# Edits to a minibinder against MliC

The target is MliC, the membrane-bound lysozyme inhibitor of c-type lysozyme from Pseudochrobactrum asaccharolyticum.

Target sequence: MKIIAGTALTTLAVLFSGATAFAAPTYLSCEFSGSQVFNFALDESKGTFGVYVPASGSERSAEGTFADGKASLNEGSVAWEIDLAKNTIIRDKRMVGEKDNGTCKSITAAESGFEE

Starting binder: SPDRELLRRIYEMIQRYSRREGRDPRPVLRRVMRWIRELVRELRAAGASAAEIREIVLRQVRIALDD

Predicted starting complex, target first:
Amino acid sequence: MKIIAGTALTTLAVLFSGATAFAAPTYLSCEFSGSQVFNFALDESKGTFGVYVPASGSERSAEGTFADGKASLNEGSVAWEIDLAKNTIIRDKRMVGEKDNGTCKSITAAESGFEE
Amino acid sequence: SPDRELLRRIYEMIQRYSRREGRDPRPVLRRVMRWIRELVRELRAAGASAAEIREIVLRQVRIALDD
């Protein structure tokens, strides 16, 4: 006998595919040197990129770019690029001509300050 | 005047930023003012009003200096 329970099982395994679903927003807390912290709300389904500054309570949001595993926003005087696979961030302080790097971790919406 | 008040606010933000970062405010001021001059030139060319320009400049400085 020989046909193929194995073949059918193989075919079913090969036909498995990931679901396409709207991702929930991602919330990150990113730390730069000097213990400076920024929190981010990234919603690829709506295309929004939010910035929250815990030290001051400031919050802002704008349309971001989501591509190649990265989320980015150019606010003019500052630009952000977050590598979602590496959990790293680049801050380009364009007005003062400096760049620096930070590291990020996932946080909950409640921890982020965006739901206050 | 509205322009003098804007410059006073910018100066205050530069002082706060420089103290926070442990930096000399004079080179920070030079970079901020250079950037603002270029931004104002672009906004005037795009037809923005004086009031619109002041609002945009203030917002951009607040973003840049985390203020």

All structures and changes in binding described here are computed, not measured.

## Round 1: Y17V, R59E and Q60S

What Y17V, R59E and Q60S do together is sharply reduce predicted binding. In the starting template, Q60 on helix 3 hydrogen-bonds to the target's E75 backbone and to S77, while binder residues Y17 and R59 only graze the target. The variant cannot be placed reliably. Serine may be too short to replace the glutamine's bonds, but its effect is not isolated.

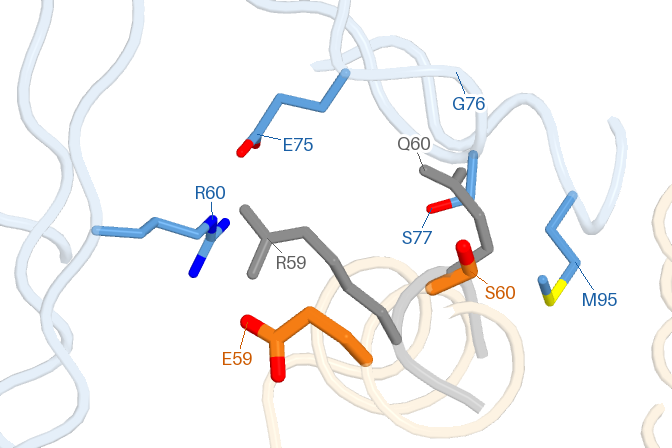
Q60S and R59E near target R60, E75 and S77, with old side chains gray, new ones orange and target residues blue. Throughout, dashed lines are the polar contacts of just the one model drawn; the discussion ignores those that don't recur across predictions.

## Round 2: Q60E

What is modeled here is Q60E, and it appears to impair binding. Glutamate keeps the hydrogen bonds to target S77 but loses the bond to the E75 backbone and the contact with G76. Unlike glutamine, a charged glutamate side chain cannot donate a hydrogen bond, which probably makes it a poorer partner for this loop. The template is unchanged.

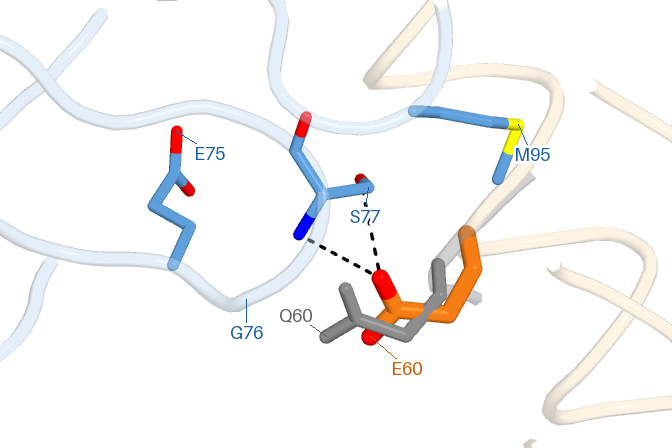
Q60E beside target E75, G76 and S77.

## Round 3: R31E, Q60E and A64N

R31E, Q60E and A64N, within the binding region, are predicted to disfavor binding. On helix 2, binder position 31 gives up a salt bridge with target E98 and a hydrogen bond to the V96 backbone. The binder's E60 brings negative charge close to target E75. Its N64 adds hydrogen bonds to the target backbone at R94 and M95, apparently too little compensation, and the edits are dropped.

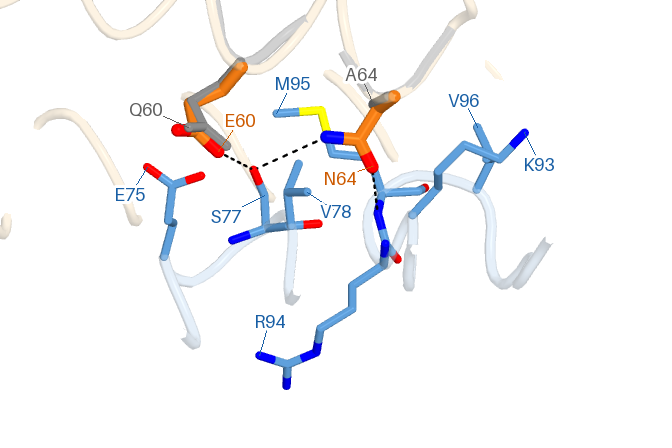
Q60E and A64N near target E75, S77, R94 and M95, with the old binder laid onto the new pose.

## Round 4: E21Q, A64V and D66G

The computed verdict on E21Q, A64V and D66G is greatly reduced binding. Glycine at the end of helix 3 removes a salt bridge with target R91 and contact with F38. The bulkier binder V64 meets target S77, K93 and M95, while neighboring I63 loses contact with target R60 and E75. Binder position 21 remains peripheral. Both lost contacts and crowding could contribute, and the template stays.

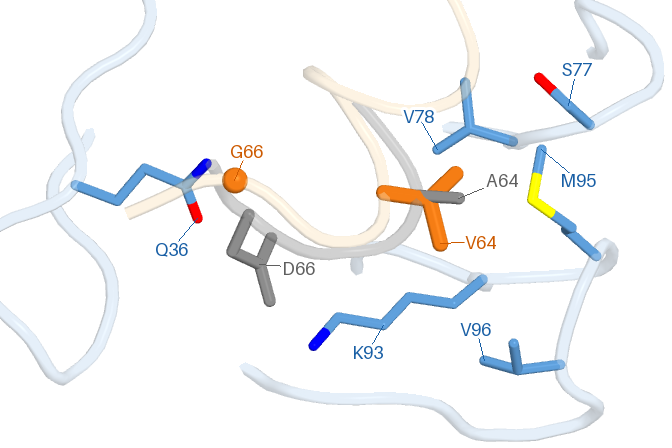
A64V and D66G near target Q36, S77, K93 and M95, with the old binder laid onto the new pose.

## Round 5: Q60E, I63L and A64L

What Q60E, I63L and A64L do is cut predicted binding severely. In the template, I63 rests against target R60, E75 and V78, and A64 against M95. The variant has no dependable binding arrangement. Q60E is already unfavorable alone, and leucine may be too large for the alanine's space. None is kept.

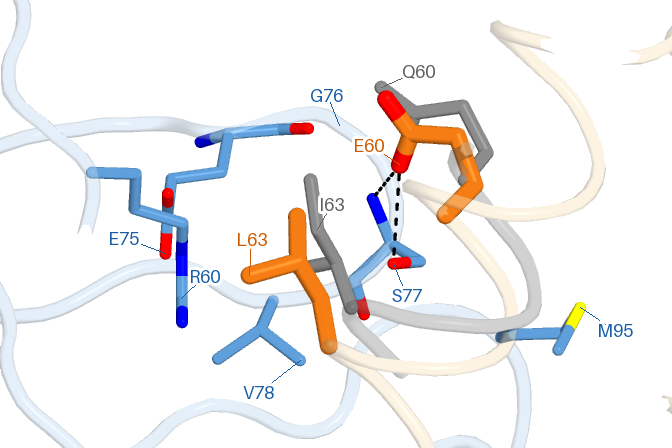
Q60E and I63L beside target R60, E75, S77 and V78.

## Round 6: E21I, V61N and A64Q

Modeled together, E21I, V61N and A64Q appear to impair binding heavily. The template's V61 and A64 both lie against target M95. Polar amides may suit that methionine less well than compact nonpolar groups do, although the variant's placement is too uncertain to confirm this. The template stands.

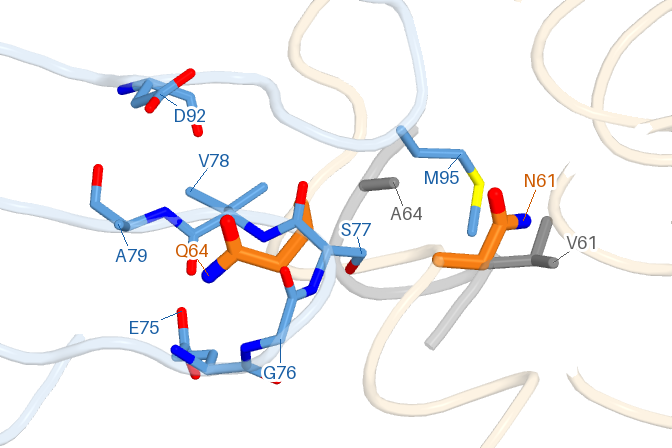
A64Q and V61N near target S77 and M95, with the variant laid onto the earlier design's pose.

## Round 7: Y17F

Y17F, at the edge of the binding region, disfavors binding in the model. This helix 1 tyrosine only brushes target K93, V96 and E98, and phenylalanine makes no lasting contact. The edit removes just the hydroxyl, suggesting that this polar group is useful near the target's charged residues. Tyrosine is retained.

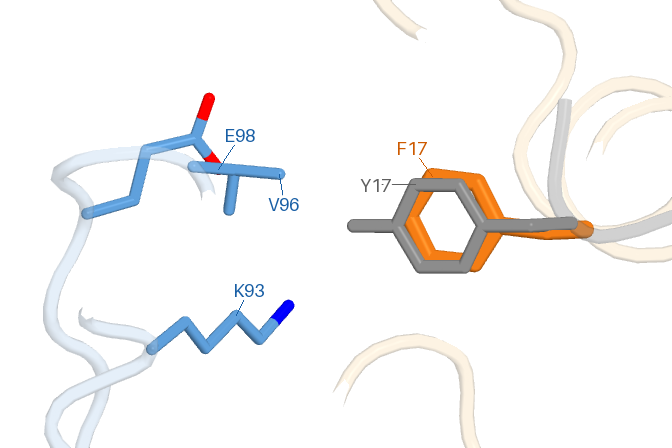
Y17F near target K93, V96 and E98.

## Round 8: R31Y

The verdict on R31Y is reduced predicted binding. Tyrosine still touches target V96 but makes neither arginine's hydrogen bond to the V96 backbone nor its salt bridge with E98. Nonpolar contact alone seems insufficient here, and the template keeps R31.

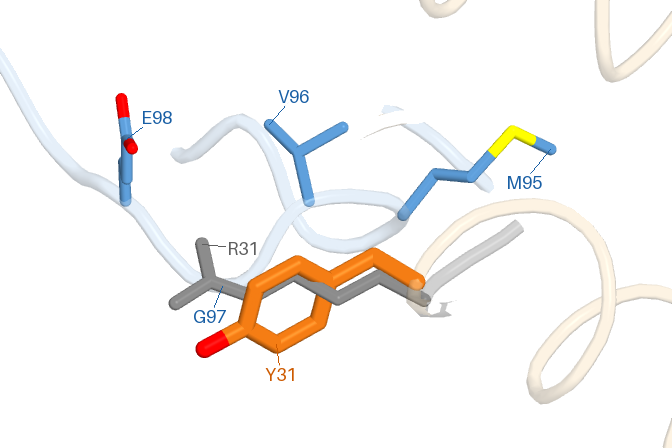
R31Y beside target M95, V96 and E98.

## Round 9: E21K, R23E and W35F

What E21K, R23E and W35F do is boost predicted binding. On helix 2, F35 keeps the tryptophan's contacts with target G76, S77 and M95 and adds R94, so the smaller ring may fit better between these loops.

The other changes do not explain the gain. Binder K21 and E23 sit near like charges, target K93 and E98 respectively, and the salt bridge from position 23 disappears. Binder D66 loses its contacts as D67 takes over at target F38. No single edit can be credited, and all three enter the new template.

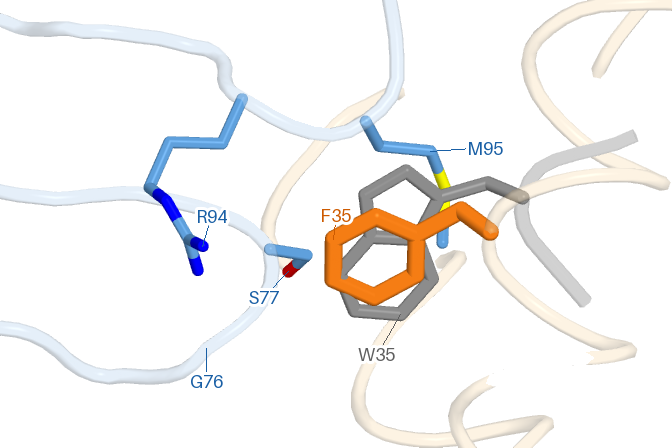
W35F among target G76, S77, R94 and M95.

## Round 10: E23R, F35Y and I36V

What is modeled in this case is E23R with F35Y and I36V, and the set appears to weaken binding. The arginine restored in the binder's loop does not recover its salt bridge with target E98. Binder Y35 adds hydrogen bonds to the target backbone at G76 and S77, while position 36 loses a faint contact with target M95. The set is discarded.

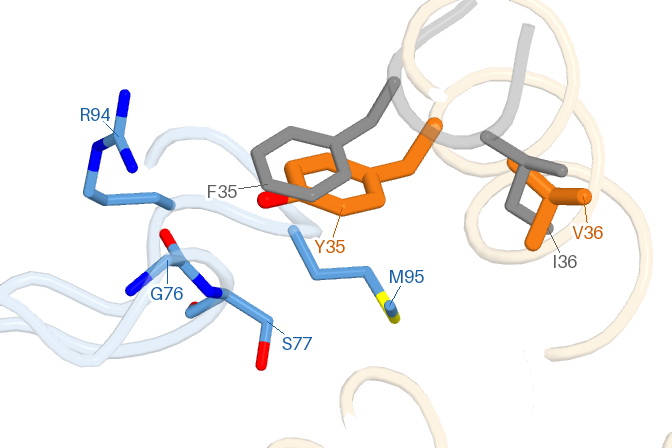
F35Y and I36V near target G76, S77, R94 and M95.

## Round 11: I36V

I36V alone, on the fringe of the binding region, is predicted to disfavor binding strongly. The helix 2 isoleucine only skims target M95, and valine has no stable target contact. So small a change hardly explains the result. The missing carbon may support the binder's own core, and I36 stays.

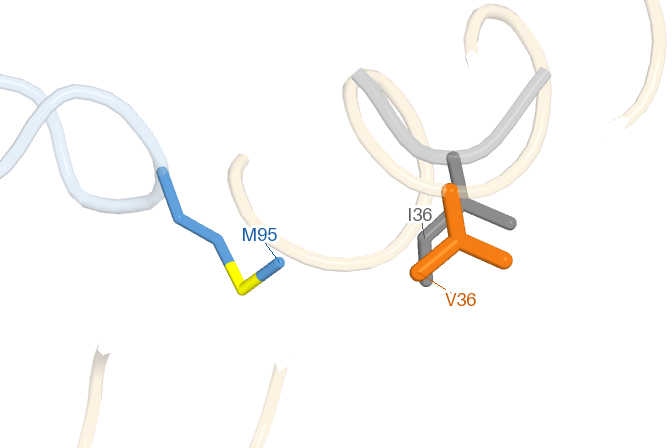
I36V near target M95.

## Round 12: R31K

The computed verdict on R31K is improved binding. Lysine preserves both of the arginine's interactions in this template, touching target V96 and hydrogen-bonding to its backbone. Elsewhere, binder K21 is no longer close to target K93, which may ease repulsion, but the contacts at position 31 do not themselves explain the gain. K31 joins the template.

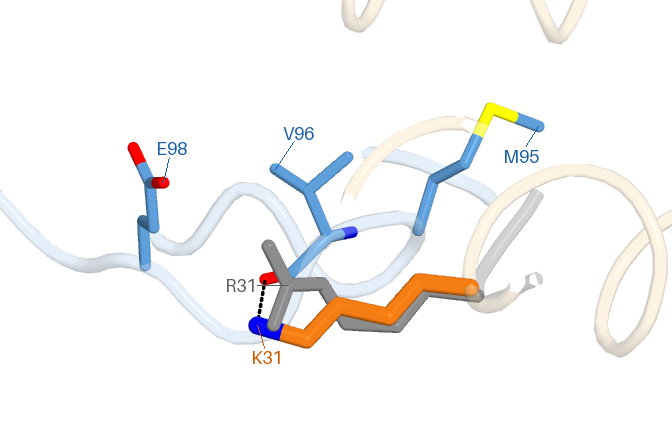
R31K beside target M95, V96 and E98.

## Round 13: K31L

What K31L does is lower predicted binding steeply. Leucine still leans on target V96, but its side chain cannot hydrogen-bond to that residue's backbone. As with R31Y, this suggests that the position needs a flexible, positively charged donor. Lysine remains.

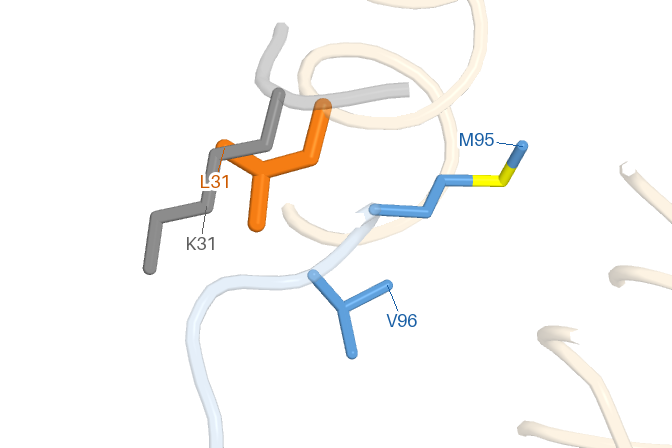
K31L beside target M95 and V96.

## Round 14: F35Y

Modeled alone, F35Y appears to leave binding essentially unaffected. Tyrosine keeps contact with target S77, R94 and M95 and adds hydrogen bonds to the G76 and S77 backbone. These may only repay the cost of taking the hydroxyl out of water. The template keeps F35, and the result points away from F35Y as the cause of the decline in round 10.

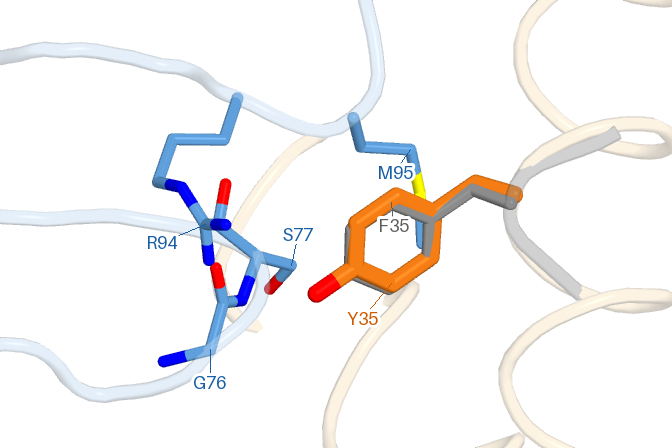
F35Y among target G76, S77, R94 and M95.

## Round 15: V32F, Q60G and I63W

V32F, Q60G and I63W, all within the binding region, weigh heavily against predicted binding. In the template, V32 touches target M95, Q60 bonds to target E75 and S77, and I63 lies against target R60 and V78. No reliable complex emerges for the variant. Glycine removes a bonding side chain and the large rings may crowd the interface, so several causes are plausible. The template holds.

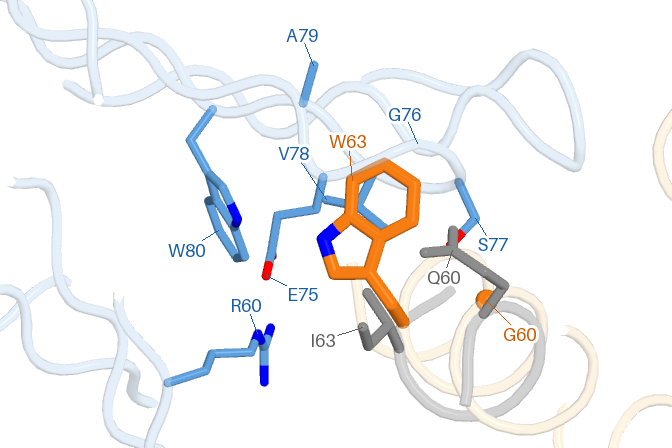
I63W and Q60G near target R60, E75, S77 and V78, with the variant laid onto the earlier design's pose.

## Round 16: E23T

The verdict on E23T is roughly unchanged predicted binding. Threonine removes a negative charge near target E98 and forms no persistent contact of its own. Any repulsion from this binder loop is therefore probably weak, and E23 stays.

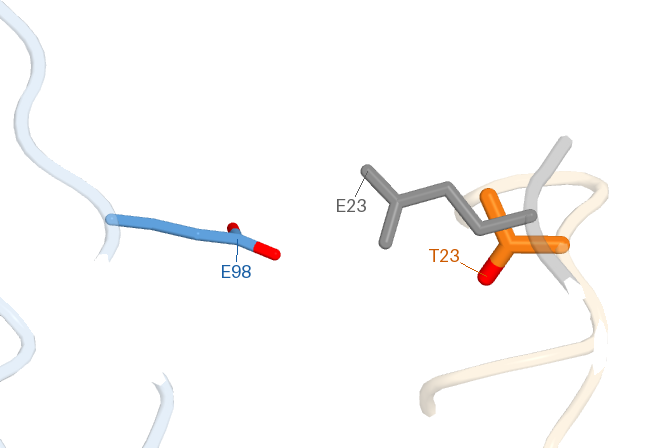
E23T near target E98.

## Round 17: E23G, F35L and D67E

What E23G, F35L and D67E do is greatly reduce modeled binding. Binder L35 reaches only target M95, losing G76, S77 and R94. The binder's terminal E67 trades contact with target F38 for a backbone hydrogen bond to S58, and its G23 has no steady partner.

The binder also shifts: its Y17 and K21 lose a hydrogen bond and a salt bridge to target E98, and its V32 leaves target M95. Loss of the aromatic ring is a plausible cause, though not an isolated one. The edits are dropped.

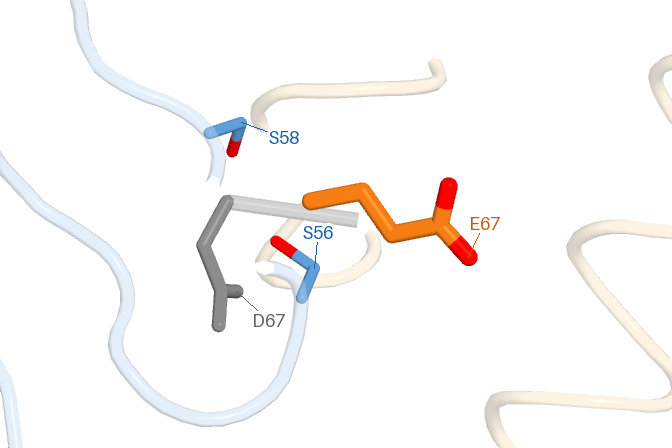
D67E near target S56 and S58, with the old binder laid onto the new pose.

## Round 18: V32L, V61I and I63Q

What is modeled here is V32L with V61I and I63Q, and the combination appears to impair binding severely. Both template valines touch target M95, and I63 contacts target R60 and V78. Larger side chains may crowd the methionine, while glutamine makes a nonpolar contact polar. The variant's position is too uncertain to separate these explanations, and the template is retained.

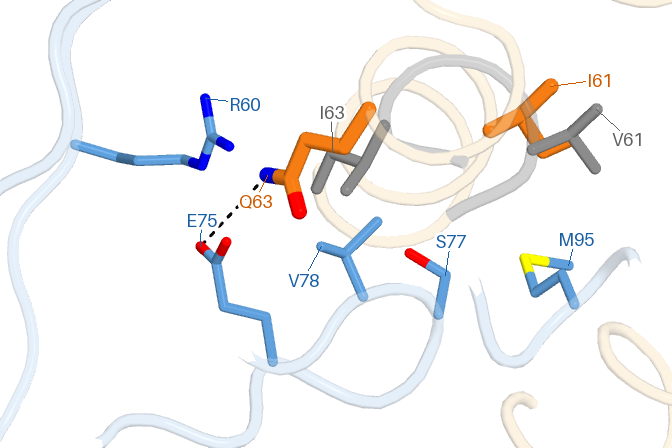
I63Q and V61I near target R60, V78 and M95.

## Edits carried forward: E21K, R23E, R31K and W35F

The best design overall is the template from round 12. It is predicted to bind better than the starting binder, and its interface is modeled with confidence.

Final binder: SPDRELLRRIYEMIQRYSRRKGEDPRPVLRKVMRFIRELVRELRAAGASAAEIREIVLRQVRIALDD

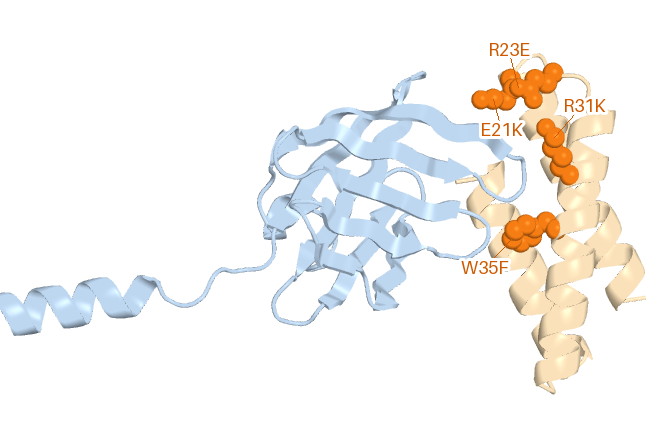
The whole final complex, with the target pale blue, the binder pale orange and side chains that differ from the start as orange spheres.

## What the predictions favor against MliC

The predictions favor a close nonpolar fit around target M95, made by compact binder residues V32, V61 and A64 and an aromatic ring at position 35, where phenylalanine and tyrosine do about equally well. Binder I63 covers target R60 and V78, and I36 matters despite its minimal contact.

The preferred polar contacts involve the target's loop backbone. Glutamine at binder position 60 bonds to target E75 and S77, and lysine at position 31, or less favorably arginine, bonds to target V96. Binder Y17 and K21 engage target E98, although only the tyrosine is tested alone. Binder position 23 accepts either glutamate or threonine.

The models disfavor glutamate at binder position 60, leucine or tyrosine at 31, valine at 36 and phenylalanine at 17. Larger or more polar replacements at 32, 61, 63 and 64, and leucine at 35, also fare poorly, though that evidence comes only from combined edits.